# Fitting a nanobody to an acidic patch with exposed nonpolar side chains

This site posed a mixed chemical problem. Aspartates and glutamates lay among an exposed tryptophan, an isoleucine and a proline, with stretches of open backbone nearby. A binder had to cover the nonpolar groups while compensating any polar group it stripped of water.

The target was a large polyvalent protein associated domain-containing protein from Oscillospiraceae, possibly just one domain of it: MILTINEDAYRFKTLSEFKSSMSRGGDVEFKWKGTDYTLSSIWPNEKMKFSIGPCTRVEKDCTVYDTVDELLEYKVGGDRLRDIITQAEIIDRTL

The starting binder was a nanobody (VHH): QVQLVESGGGLVQAGGSLRLSCAASGATRSLKVVTWFRQAPGKEREFVAAVYRRSGITTYLPSVKGRFTISRDNAKNTVYLQMSSLKPEDTAVYYCGGQKAGRRPDESNIDYWGQGTQVTVSS

Both chains are numbered sequentially, without an antibody numbering scheme. All structures, and all verdicts on whether a change helped binding, came from computation rather than experiment. Each mutant was made from and compared with the best design so far, called the template. Changes always refer to binder positions.

## 1. Position 32

The first change was K to T at position 32, in CDR1. The lysine packed against the target's D27, formed a salt bridge with it, and hydrogen-bonded to S41 and the backbone of G25 and S41. The mutant scored below the template and could not be placed with confidence. A short, neutral threonine probably could not reach these partners.

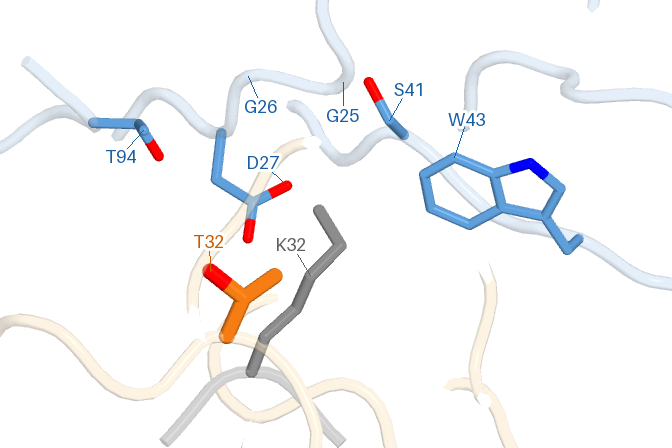
K to T at position 32 near target G25, D27 and S41, with the old side chain gray, the new one orange and target residues blue. Each close-up shows one of several predicted models, with close polar atoms joined by dashes; the description keeps to bonds found in a majority of the models.

## 2. Position 104

In CDR3, R to W at position 104 replaced an arginine that lay against the target's W43 and paired with E46. The predicted effect was negative, and no reliable pose emerged. Tryptophan offered a broad nonpolar face but no charge for E46, which may explain the loss.

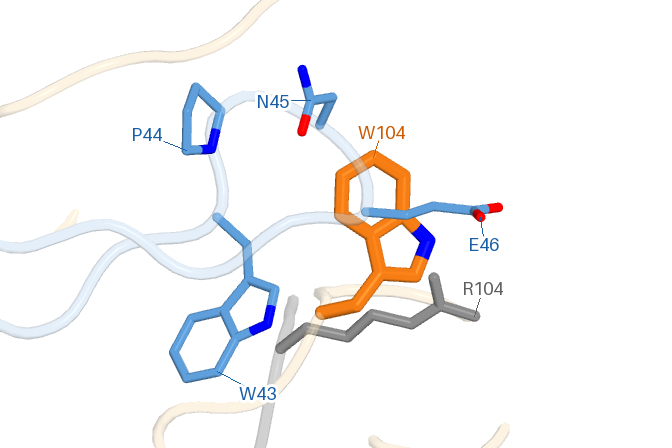
R to W at position 104 near target W43 and E46.

## 3. Positions 102 and 104

This mutant combined G to F at position 102 with R to K at position 104. The glycine grazed the target's R24 and G25, while the arginine engaged W43 and E46. The pair was predicted to be harmful, and the pose was uncertain. Since lysine kept the charge, the bulky phenylalanine was the likelier culprit, though it was not tested alone.

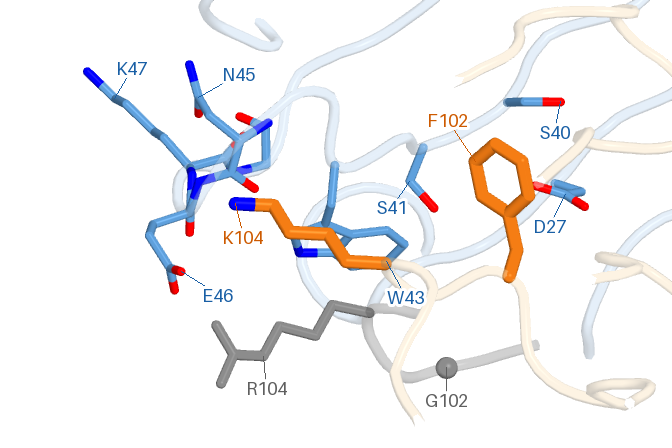
G to F at 102 and R to K at 104, laid onto the template's pose near target D27, W43 and E46.

## 4. Positions 102 and 104

The same residues, next to the target's G25 and W43 respectively, became aliphatic: G to I at position 102 and R to L at position 104. This mutant was expected to be a weaker binder and had no dependable pose. Crowding at 102, loss of the salt bridge at 104, or both could have been responsible.

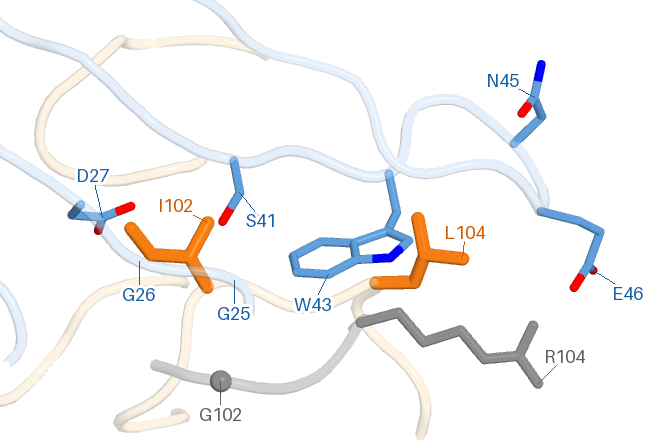
G to I at 102 and R to L at 104, laid onto the template's pose near target G25, W43 and E46.

## 5. Positions 56 and 104

G to M at position 56, in CDR2, accompanied R to K at position 104. The glycine only brushed the target's E59, and the arginine contacted W43 and E46. The mutant scored above the template and replaced it, carrying both changes forward.

Binder K104 preserved the packing on W43 and the salt bridge with E46, while M56 lightly touched the target's K60. Lysine evidently could fill arginine's role, but the contacts did not show which change brought the gain.

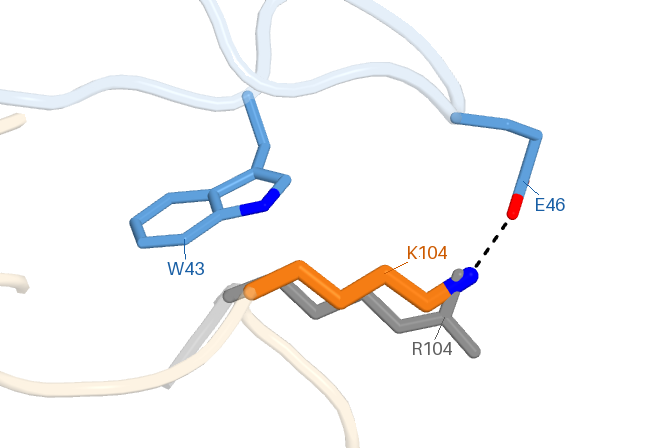
R to K at position 104 near target W43 and E46.

## 6. Positions 55 and 102

Next came S to M at position 55 and G to L at position 102. The serine had marginal contact with the target's S40 and S51, the glycine with R24, G25 and W43. The predicted effect was strongly negative, with no trustworthy placement. Both residues grew, and either may have lacked room.

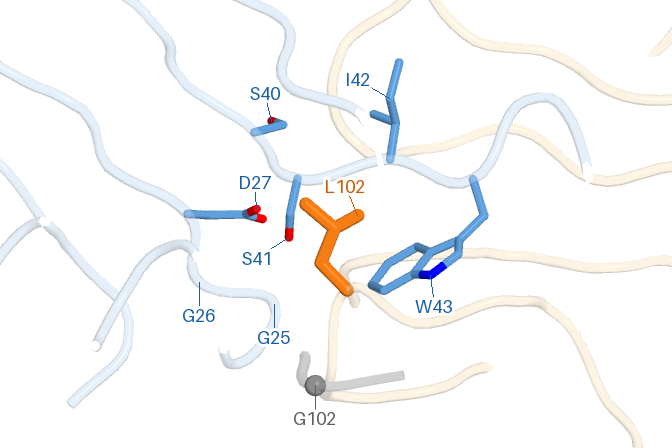
G to L at position 102, laid onto the template's pose near target G25, D27 and W43.

## 7. Position 52

Y to F at position 52 altered a CDR2 tyrosine that packed on the target's I42 and W43 and hydrogen-bonded to the W43 backbone. The mutant scored far below the template, and its pose was unresolved. Only the hydroxyl had been removed, suggesting that its hydrogen bond was an important anchor.

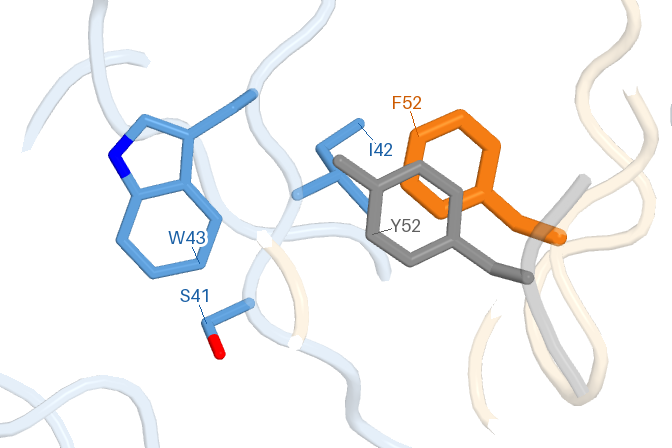
Y to F at position 52 near target I42 and W43.

## 8. Positions 55 and 101

S to G at position 55 was paired with A to K at position 101. The serine skimmed the target's S40 and S51, and the alanine G25 and T94. Together they were predicted to be very harmful, leaving no credible pose. Such light contacts did not explain the result, and neither change could be blamed individually.

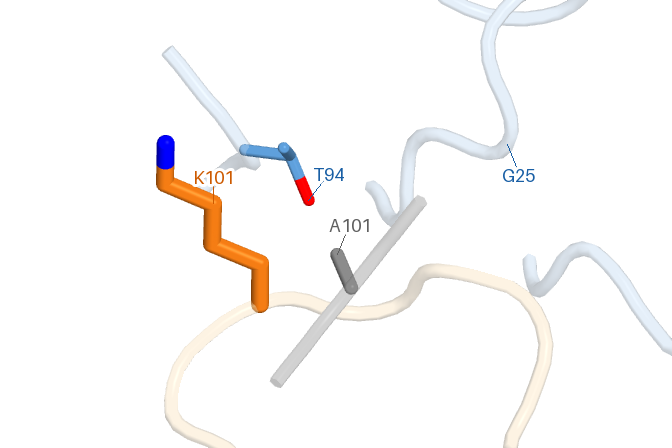
A to K at position 101 near target G25 and T94.

## 9. Positions 52 and 104

Here Y to F at position 52 was joined by K to R at position 104. The tyrosine held the target's I42 and W43, and the lysine W43 and E46. A much weaker binder was expected, and the complex could not be modelled confidently. Restoring arginine did not rescue the phenylalanine, which alone had produced a large predicted loss.

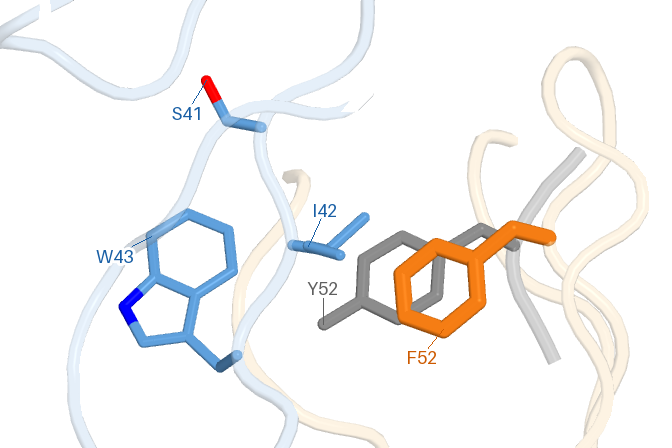
Y to F at position 52 near target S41, I42 and W43.

## 10. Position 52

Y to W at position 52 put a larger aromatic in place of the tyrosine that met the target's I42 and W43. It scored far below the template, without a convincing pose. Tryptophan can donate a hydrogen bond, but its ring nitrogen probably could not sit where the tyrosine hydroxyl had.

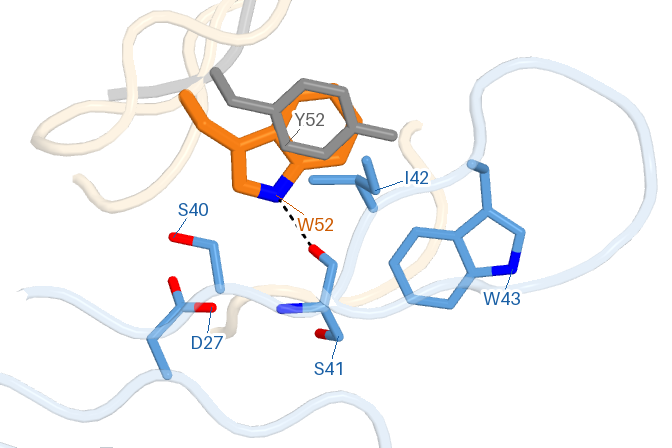
Y to W at position 52 near target I42 and W43.

## 11. Positions 55 and 103

S to G at position 55 came with R to D at position 103. The serine made slight contact with the target's S40 and S51, as did the arginine with W43. The predicted effect was strongly negative and the placement uncertain. Reversing a charge near an acidic surface may have hurt, but so might the glycine, which mutant 8 shared.

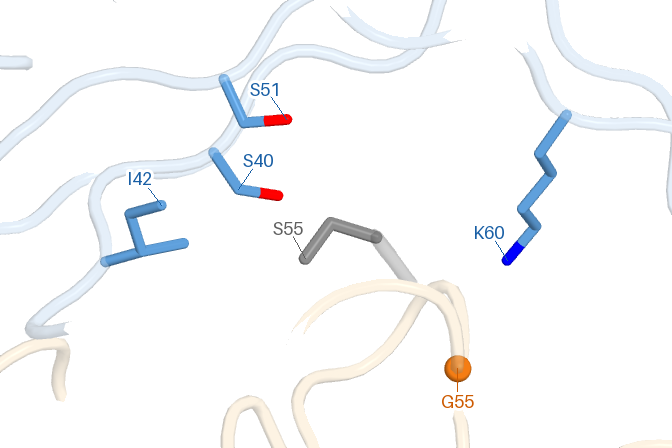
S to G at position 55, laid onto the template's pose near target S40 and S51.

## 12. Position 55

The serine at the edge of the target's S40 and S51 was now changed alone, S to Y at position 55. This was predicted to be harmful and gave no firm pose. The ring may have been too large, although the serine's sparse contacts offered little explanation.

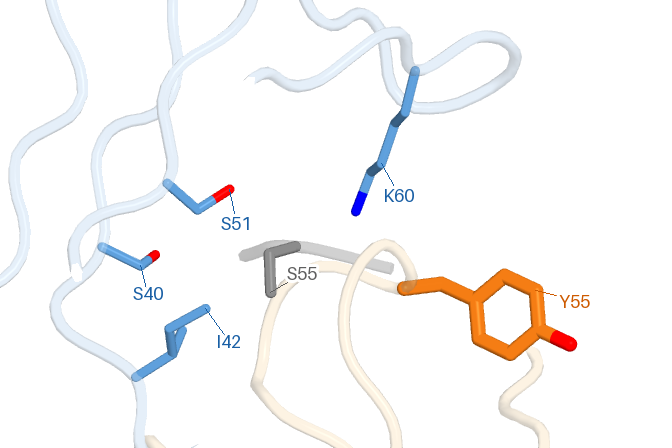
S to Y at position 55, laid onto the template's pose near target S40 and S51.

## 13. Positions 102 and 105

G to L at position 102 was combined with P to M at position 105. The glycine grazed the target's R24, G25 and W43, and the proline packed on W43. The mutant was expected to be a far weaker binder, and its pose was unreliable. Leucine may have crowded the interface, or losing proline may have loosened CDR3.

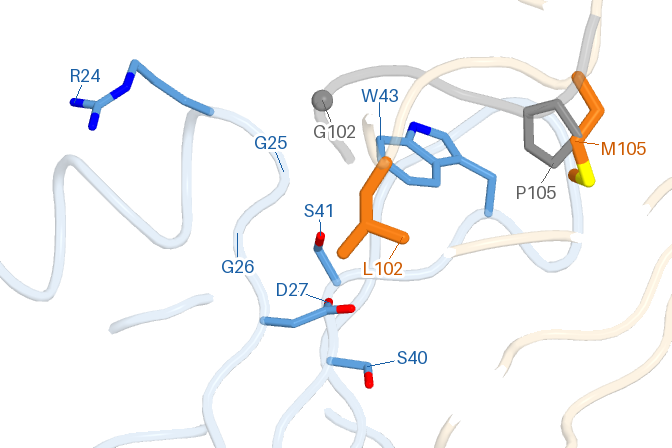
G to L at 102 and P to M at 105, laid onto the template's pose near target G25, D27 and W43.

## 14. Positions 53 and 108

This mutant carried R to L at position 53 and S to E at position 108. The arginine had only a glancing contact with the target's D92, and the serine no consistent contact at all. The predicted effect was positive, and both changes entered the template.

The pose shifted, bringing binder L53 into light contact with the target's R57, while E108 still had no steady partner. Binder K32 lost its hydrogen bonds to the target's S41 and G25 backbone, and framework R72 came close to the like-charged target R57. These contacts did not account for the gain, and neither change could be credited alone.

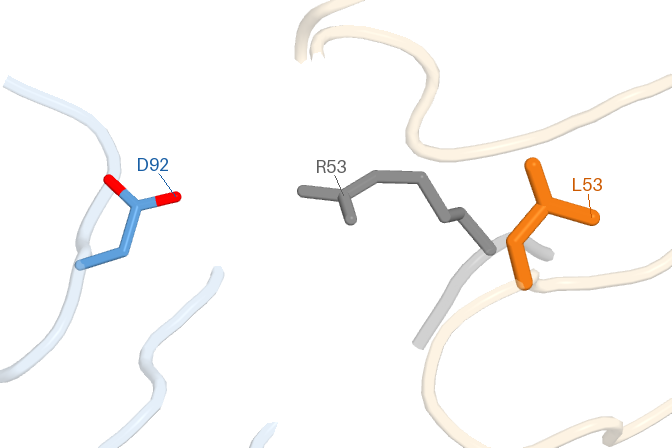
R to L at position 53 near target D92.

## 15. Position 104

K to I at position 104 replaced a lysine that packed on the target's W43 and E46 and formed a salt bridge with the latter. The mutant scored below the template. Isoleucine still packed on both, but the salt bridge was gone, and binder P105 no longer rested on W43. As tryptophan had suggested, nonpolar contact seemed insufficient here without a positive charge.

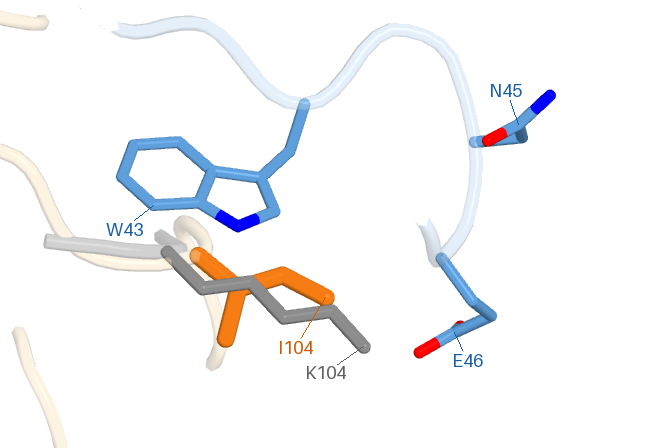
K to I at position 104 near target W43 and E46.

## 16. Position 52

With Y to V at position 52, a small branched residue replaced the tyrosine against the target's I42 and W43. The change was predicted to be very harmful, and no clear pose was found. Valine lacked both ring and hydroxyl, reinforcing the inference that this spot needed tyrosine's particular reach and hydrogen bond.

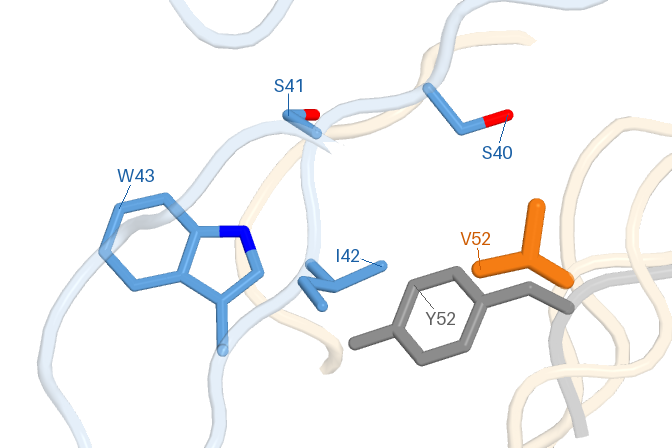
Y to V at position 52 near target I42 and W43.

## 17. Position 102

The single change G to S at position 102 altered a glycine that now lightly touched the target's R24 through D27, S41 and W43. The mutant was expected to be a stronger binder and became the template.

Binder S102 hydrogen-bonded to the target's D27 through both backbone and side chain. The space apparently suited a small polar residue. Phenylalanine, isoleucine and leucine, though tested only alongside other changes, were bulkier and had no hydroxyl to offer.

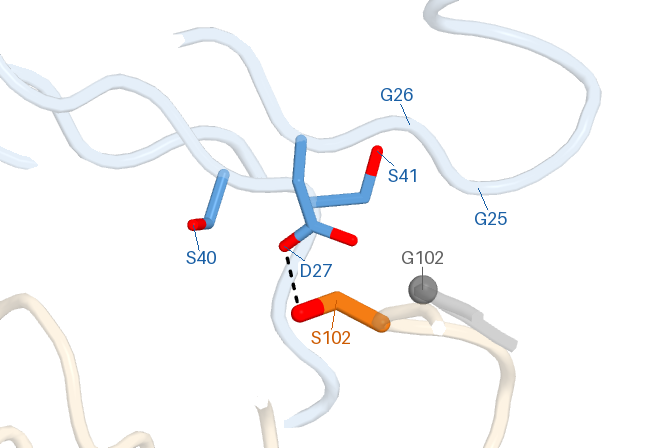
G to S at position 102 near target G25, D27 and S41.

## 18. Position 57

I to R at position 57 replaced a CDR2 isoleucine that packed on the target's I42 and E59. It scored far below the template and could not be positioned reliably. Arginine might have paired with E59, but probably made a poor substitute for compact nonpolar packing on I42.

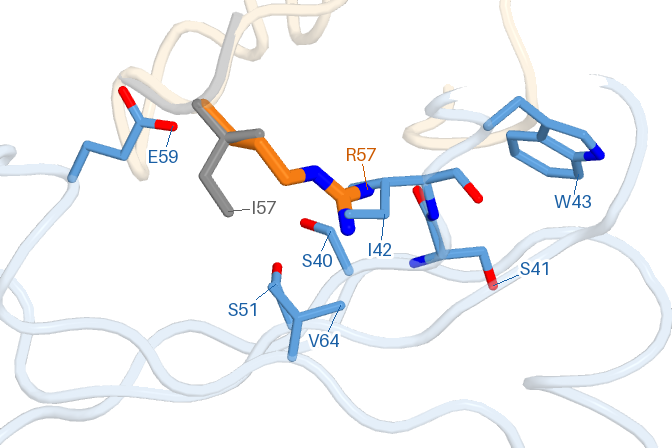
I to R at position 57, laid onto the template's pose near target I42 and E59.

## What the target wants from a binder

The best design was mutant 17, carrying L53, M56, S102, K104 and E108: QVQLVESGGGLVQAGGSLRLSCAASGATRSLKVVTWFRQAPGKEREFVAAVYLRSMITTYLPSVKGRFTISRDNAKNTVYLQMSSLKPEDTAVYYCGGQKASRKPDEENIDYWGQGTQVTVSS

It scored far above the starting nanobody, and its predicted interface was moderately confident.

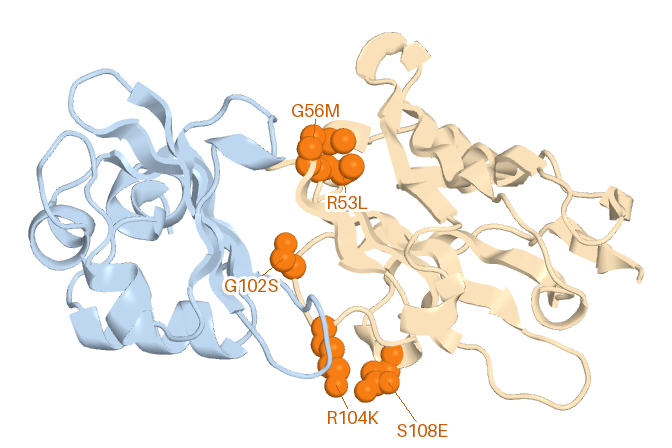
The final complex, with the target pale blue, the binder pale orange and side chains that differ from the start as orange spheres.

The predictions favored precise cover of the target's I42, W43 and P44. On the binder, that meant tyrosine at 52 for packing and a hydrogen bond to the target backbone, and nonpolar isoleucine at 57. Binder T59 and P105 added packing on P44 and W43, respectively.

Around this core, they favored partners for the target's acids. Binder position 104 wanted a long cation to lie on W43 and reach E46, and 102 a small hydrogen-bond donor for D27. Lysine was preferred over threonine at 32, finally packing on D27 and pairing with D92. Binder R54, never varied, paired with the target's E29. In the final model, binder S55 also made a backbone-to-backbone hydrogen bond with target E59, and M56 packed on target R57.

The predictions argued against replacing binder Y52, removing the positive charge at 32 or 104, or putting arginine at 57. Less conclusively, they disfavored bulky nonpolar residues at 102 and departures from serine at 55.